User: A loop phenylalanine on the target, a Xanthocytophaga lipoprotein, sits against all three helices of a 66-residue minibinder.

Target: MKSLSFSIIPTLLLLITSCSQKQNYQYDTFTVDTTLSKQLVFRLMDNEYELTNPFDKDTIPRKTTSTVTIAVLKDSHDRMYTMDKLRCKASLKKDTLRITIGYADGFTGAGISVRAVGNTFTTLPYQFYDVITGEKEPIIHSEKQKLILNKAVYQVGDSLYGYLYLRSIDTDSVKKYAEGYFRTVVTKEK

Starting binder: NEIILYLLYRIVMFVFKKFSKEERKEFKKEYANKLKERGFGNEEERLKQMIESLIEMLIEIAKRRQ

Computed backbone of the complex, before any changes:
Amino acid sequence: MKSLSFSIIPTLLLLITSCSQKQNYQYDTFTVDTTLSKQLVFRLMDNEYELTNPFDKDTIPRKTTSTVTIAVLKDSHDRMYTMDKLRCKASLKKDTLRITIGYADGFTGAGISVRAVGNTFTTLPYQFYDVITGEKEPIIHSEKQKLILNKAVYQVGDSLYGYLYLRSIDTDSVKKYAEGYFRTVVTKEK
Amino acid sequence: NEIILYLLYRIVMFVFKKFSKEERKEFKKEYANKLKERGFGNEEERLKQMIESLIEMLIEIAKRRQ
Repeated sequence: MKSLSFSIIPTLLLLITSCSQKQNYQYDTFTVDTTLSKQLVFRLMDNEYELTNPFDKDTIPRKTTSTVTIAVLKDSHDRMYTMDKLRCKASLKKDTLRITIGYADGFTGAGISVRAVGNTFTTLPYQFYDVITGEKEPIIHSEKQKLILNKAVYQVGDSLYGYLYLRSIDTDSVKKYAEGYFRTVVTKEK
Repeated sequence: NEIILYLLYRIVMFVFKKFSKEERKEFKKEYANKLKERGFGNEEERLKQMIESLIEMLIEIAKRRQ
């Protein structure tokens, strides 16, 4: 009697924890708009510069690369904050284009990671802390994601223009809404 | 306003570089914990949390040297 009950309980607990642990990636098709760079928003960005804090790994002041903002709703009390002044970078490794739109201050960072392969893409909100390790990360679900790029295929050195929309929720019930335009030059990923 | 933010970052960096290796780790952890608890926020809000963490570290150092 008791031995069977003991076996069932530990096994059930393991199954429960195993079923909830993997990060899923939703893939969707991105749209190509070869005229995207003609949008007025990019002309407005040409007249703006970002100052970087001295802890940022990219310490050189540069023209604005993104209008993307991330609105975050943290709990049922409708606490909300917005991340802005996010920087766009893009790198290419073989057929995988990695785009990041975020900040990093040398201690922490947060943003949206986009990976594009072929005609498909996936998005993942990310955050990191330089000195904090071992914490369990929430599982993030992309409820809706839209990507528009100015080219179907990129080479290192190409100018990249894009538009991102993302709505996500995680297992801590944190909601994120990201939207905006971005631009960069494609670099080689190591 | 942007100039003021830049100067404040420079001050934080100057003070941070005076910290010992252990004090730097403590500062980094306290700053990270504030962002986890309160959210990342925009650039001004993050700088505010960083300065708050710096002041707390300076107070702790002063207590240790009494």

What surrounds it?

Reply: The target's Phe107 meets binder Phe16, Phe27, Lys28, Tyr31 and Met50. Nearby, the binder's loop lies across target strands. All structures and outcomes here are computed, not measured.

User: Each variant modifies the best design so far. Take aspartate in place of Glu37, glutamine in place of Phe40 and serine in place of Gly41. Phe40 covers target Met83, Tyr103 and Tyr129. Help or hurt?

Reply: It is predicted to hurt. Gln40 makes a backbone hydrogen bond to target Tyr81 but leaves those three residues, probably a poor exchange for hydrophobic contact.

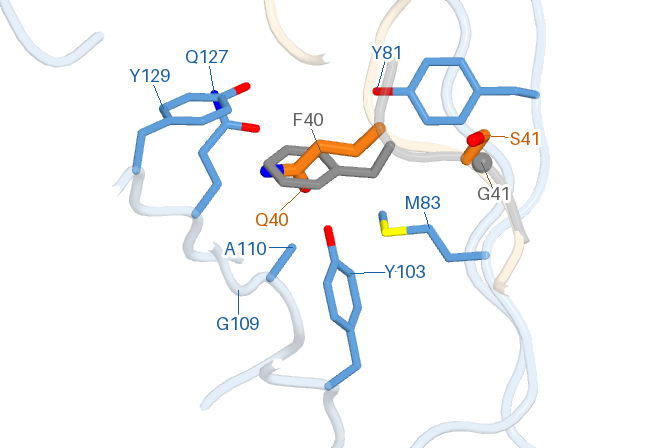
Glutamine in place of Phe40 and serine in place of Gly41 near target Tyr81, Met83 and Tyr103, with old side chains gray, new ones orange and target residues blue. These views use one predicted model apiece and draw its polar contacts as dashes; the discussion ignores those that don't recur across predictions.

User: Evaluate glycine in place of Phe16, tyrosine in place of Lys28, leucine in place of Phe40 and phenylalanine in place of Arg46. The first two touch target Phe107, the others target Tyr103.

Reply: A far worse binder is predicted, with no reliable placement. Losing the Phe16 ring may contribute.

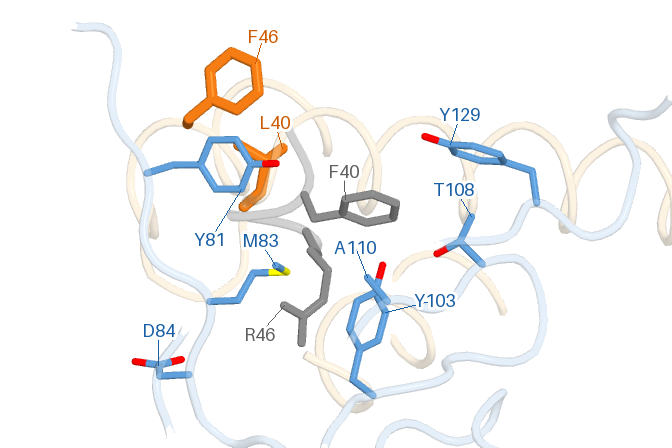
Leucine in place of Phe40 and phenylalanine in place of Arg46, overlaid on the earlier pose near target Met83 and Tyr103.

User: Quick check on glutamate in place of Lys28, leucine in place of Ala32 and arginine in place of Lys36. The lysines pair with target Asp130 and Glu135, respectively; Ala32 touches target Tyr129 and Ile132. Gain, loss or wash?

Reply: A predicted loss. Arg36 keeps its salt bridge, but Glu28 sits near the like-charged Asp130 and Leu32 loses Ile132. Leucine may be too bulky there.

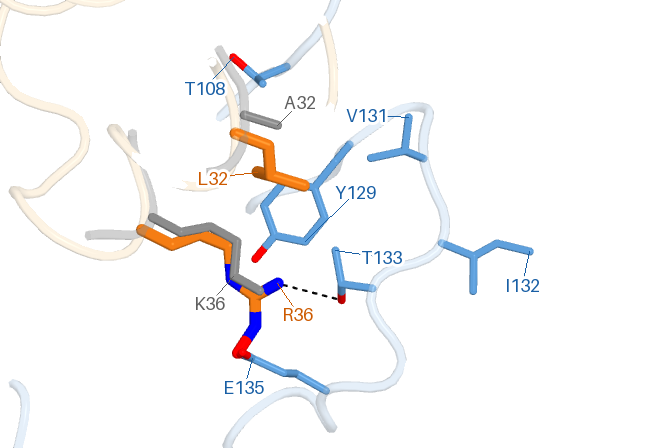
Arginine in place of Lys36 and leucine in place of Ala32, near target Tyr129, Ile132 and Glu135.

User: Do valine in place of Arg10, alanine in place of Glu37 and serine in place of Gly41 help or hurt? The originals make little target contact.

Reply: They hurt, by prediction. Despite new contacts elsewhere, binder Asn42 loses its backbone hydrogen bond with target Thr82. Glycine may permit a loop shape that serine disfavors.

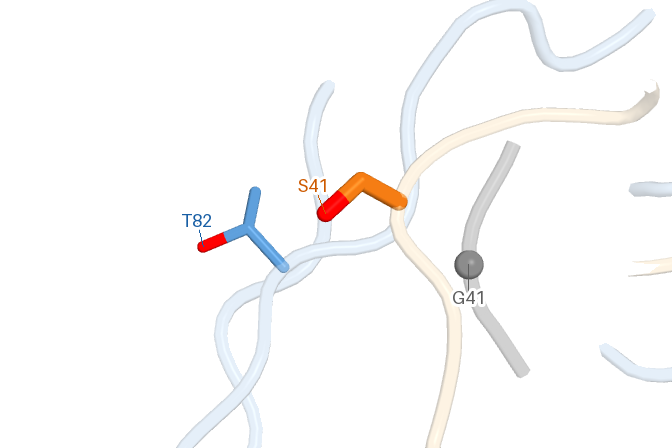
Serine in place of Gly41 near target Thr82, with the old binder overlaid on the new pose.

User: Evaluate valine in place of Met13, histidine in place of Tyr31, valine in place of Lys36 and alanine in place of Arg38. On the target, Met13 touches Pro54 and Phe55, Tyr31 hydrogen-bonds to Asp105, and Lys36 pairs with Glu135.

Reply: Predicted binding is far worse, and the pose is uncertain. Shorter side chains may fail to reach those partners.

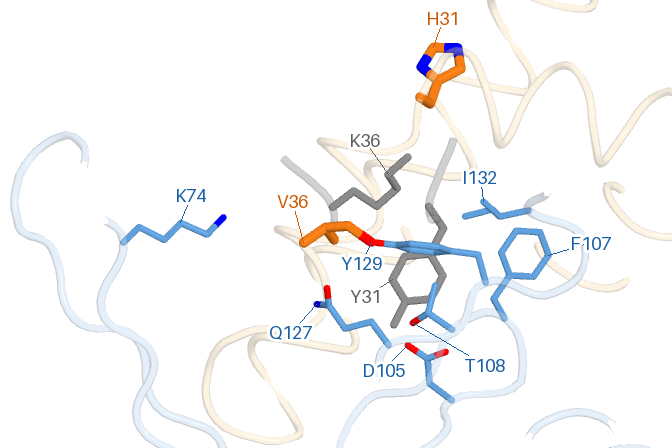
Valine in place of Lys36 and histidine in place of Tyr31, near target Asp105, Phe107 and Tyr129.

User: Gain, loss or wash for valine in place of Met13, threonine in place of Gly39, tryptophan in place of Phe40 and leucine in place of Glu43? Met13 and Phe40 sit on hydrophobic target patches; the others make only glancing contact.

Reply: A large predicted loss, without a dependable pose. Valine at 13 is again a suspect, though never tested alone.

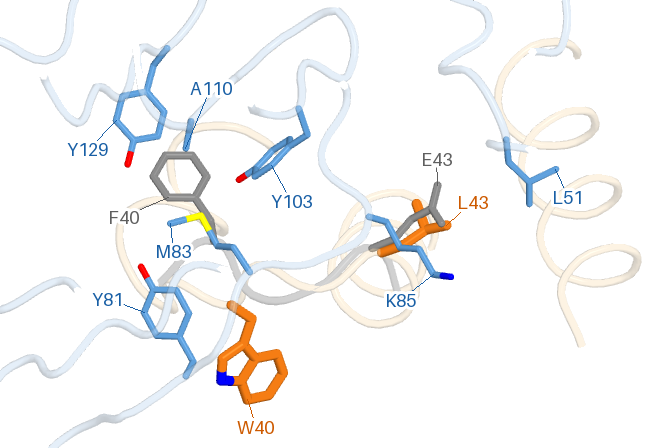
Tryptophan in place of Phe40 and leucine in place of Glu43, near target Met83, Lys85 and Tyr103.

User: Do isoleucine in place of Phe16, tryptophan in place of Lys29 and tyrosine in place of Lys36 help or hurt? Phe16 touches target Phe55 and Phe107, Lys29 grazes Val131, and Lys36 pairs with Glu135.

Reply: They are predicted to hurt badly, and the binder shifts. Trp29 rests on Val131, but Ile16 loses steady contact and Tyr36 cannot form the salt bridge. Both losses plausibly matter.

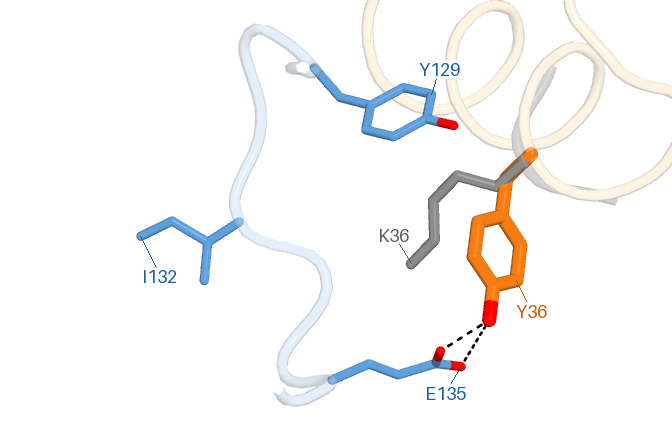
Tyrosine in place of Lys36, near target Tyr129, Ile132 and Glu135.

User: Evaluate phenylalanine in place of Tyr6, arginine in place of Phe27 and glutamate in place of Ala32. On the target, Tyr6 brushes Leu51 and Thr52, Phe27 meets Phe107, and Ala32 meets Tyr129 and Ile132.

Reply: A worse binder, as modelled. Phe6 touches target Thr52 and Thr59, but Arg27 leaves Phe107 and Glu32 leaves Ile132. Charges probably suit these hydrophobic partners poorly.

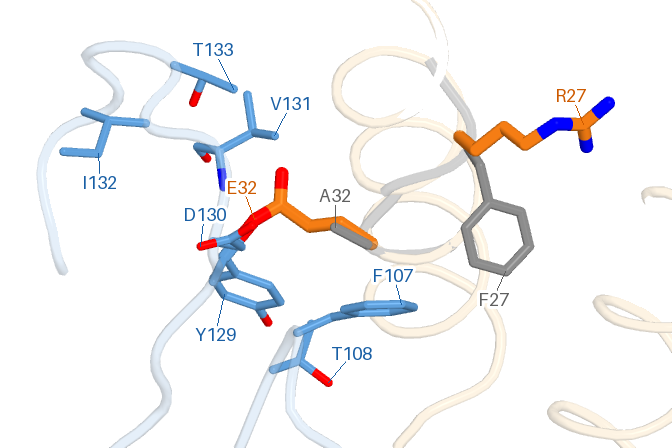
Glutamate in place of Ala32 and arginine in place of Phe27, near target Phe107, Tyr129 and Ile132.

User: Quick check on leucine in place of Phe27, alanine in place of Arg38, lysine in place of Glu43 and serine in place of Arg46. Phe27 and Arg46 touch target Phe107 and Tyr103, respectively.

Reply: A large predicted loss, with no trustworthy pose. Both contacts may weaken, and Lys43 might repel target Lys85.

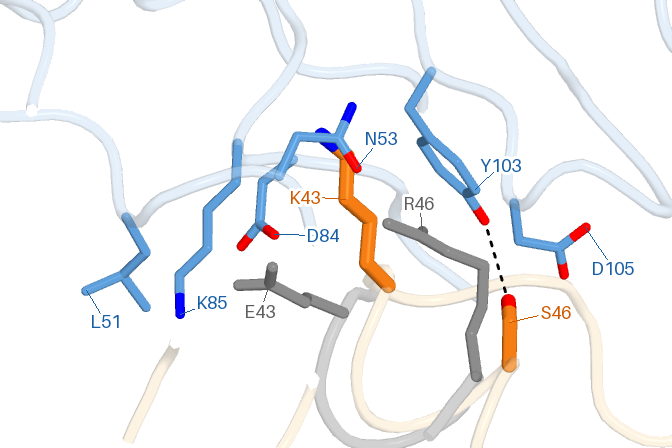
Lysine in place of Glu43 and serine in place of Arg46, near target Asp84, Lys85 and Tyr103.

User: Do leucine in place of Ile3, alanine in place of Lys34 and proline in place of Phe40 help or hurt? Only Phe40 has steady contacts, including target Met83, Tyr103 and Tyr129.

Reply: Neither, by prediction, so the starting design stays. Pro40 touches target Tyr81, Met83 and Tyr103, suggesting that a smaller nonpolar ring suffices.

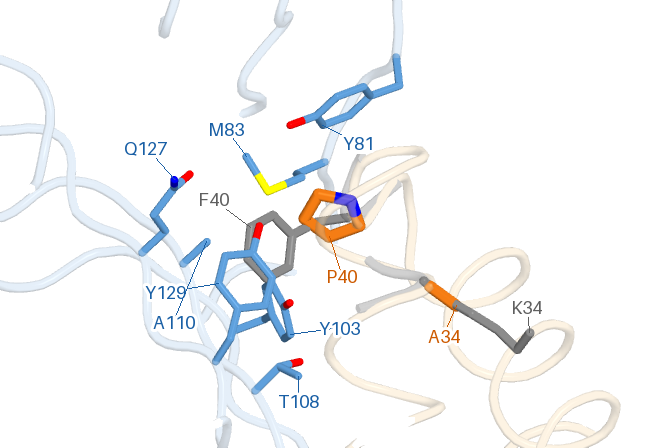
Proline in place of Phe40 and alanine in place of Lys34, with target Tyr81, Met83 and Tyr103.

User: Evaluate phenylalanine in place of Arg10, aspartate in place of Phe27, serine in place of Leu35 and tyrosine in place of Met50. Phe27 and Met50 touch target Phe107, and Leu35 touches target Thr108.

Reply: A far worse binder is expected, and its placement is unclear. Aspartate and serine probably strip hydrophobic cover from those residues.

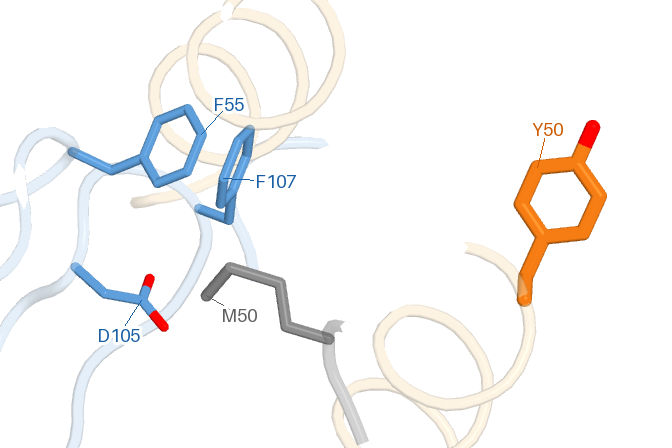
Tyrosine in place of Met50, overlaid on the earlier pose near target Phe55, Asp105 and Phe107.

User: Gain, loss or wash for phenylalanine in place of Tyr9, phenylalanine in place of Met13 and glycine in place of Glu43? Tyr9 and Met13 share target Pro54.

Reply: A large predicted loss, with no convincing pose to explain it. Phe13 might crowd the site, or glycine loosen the third helix.

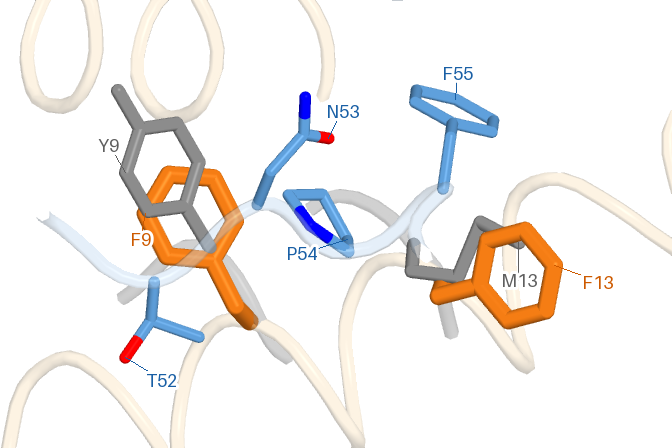
Phenylalanine in place of both Tyr9 and Met13, near target Asn53, Pro54 and Phe55.

User: Do isoleucine in place of Leu7, leucine in place of Tyr9 and isoleucine in place of Leu35 help or hurt? Leu7 has no steady partner, Tyr9 touches target Asn53 and Pro54, and Leu35 touches target Thr108.

Reply: They are predicted to help, making this the best design so far. Leu9 keeps Pro54 and Ile35 keeps Thr108, but no new contact explains the gain.

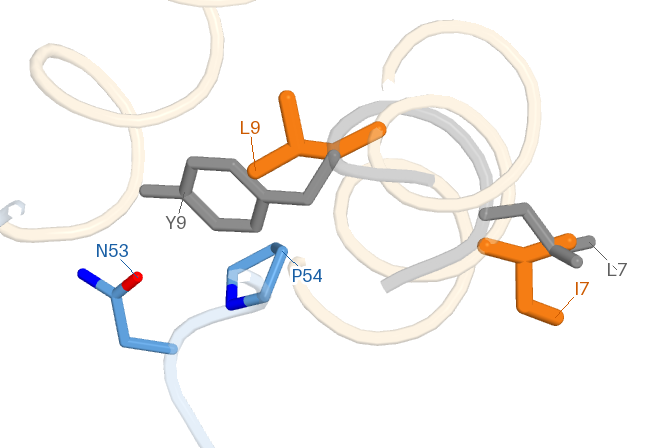
Leucine in place of Tyr9 and isoleucine in place of Leu7, with target Asn53 and Pro54.

User: Evaluate glutamate in place of Lys28, proline in place of Phe40 and glutamate in place of Asn42. On the target, Lys28 now touches Phe107 and Val131 without a salt bridge, Phe40 spans Tyr81 to Tyr129, and Asn42 bonds to Thr82's backbone.

Reply: A better binder is predicted, and all three carry forward. Glu28 keeps both contacts, and Pro40 meets target Tyr81, Met83 and Tyr103. Glu42 retains the backbone bond and touches target Asp84 despite their like charges. Proline may steady the loop, but both it and Glu28 appeared earlier without a gain, so credit is uncertain.

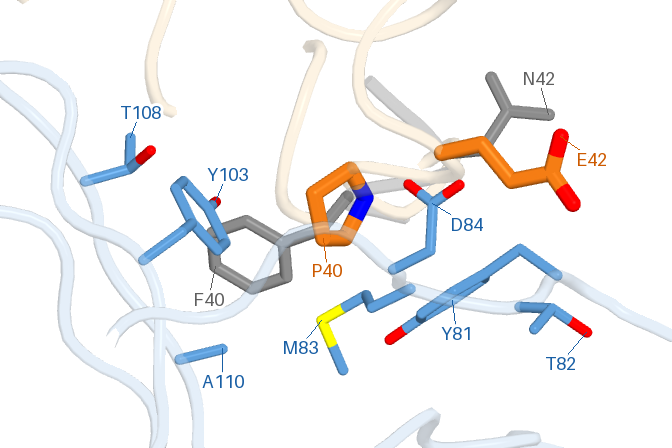
Proline in place of Phe40 and glutamate in place of Asn42, near target Tyr81, Thr82, Met83 and Asp84.

User: Quick check on isoleucine in place of Arg10, threonine in place of Lys29, lysine in place of Arg38 and glutamine in place of Met50. Met50 touches target Phe55, Asp105 and Phe107; the rest only skim the target.

Reply: A predicted gain, and all four are kept. Ile10 rests against target Pro54, while Gln50 hydrogen-bonds to target Asn53 and the Asp105 backbone. Binder Leu9 and Leu54 now reach target Phe55, perhaps freeing position 50 to serve polar partners.

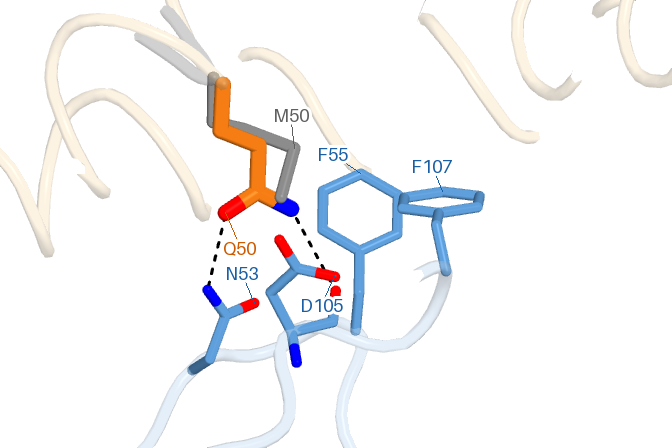
Glutamine in place of Met50, near target Asn53, Phe55, Asp105 and Phe107.

User: Which design is best overall?

Reply: That last variant, predicted to bind far better than the start, with a confidently modelled interface: NEIILYILLIIVMFVFKKFSKEERKEFETEYANKIKEKGPGEEEERLKQQIESLIEMLIEIAKRRQ

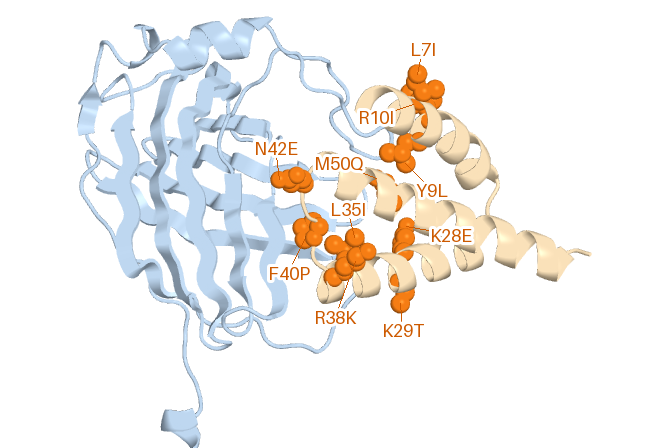
The final complex, with the target pale blue, the binder pale orange and side chains that differ from the start as orange spheres.

User: What does this target want from a binder?

Reply: The predictions favor aromatic Phe16, Phe27 and Tyr31 around target Phe107, and aliphatic Leu9, Ile10, Met13 and Leu54 over target Pro54 and Phe55. Binder position 32 seems to suit a small side chain, 35 a branched hydrophobic one, and 40 a nonpolar ring.

Polar links complete the modelled interface: binder Tyr31 and Gln50 to target Asp105, binder Lys36 to target Glu135, binder Arg46 to target Asp84, and the binder's backbone at 42 to target Thr82.

They argue against shrinking Phe16, putting a charge at 27, enlarging Ala32, or replacing Met13 or Gly41, although each was only tried alongside other replacements.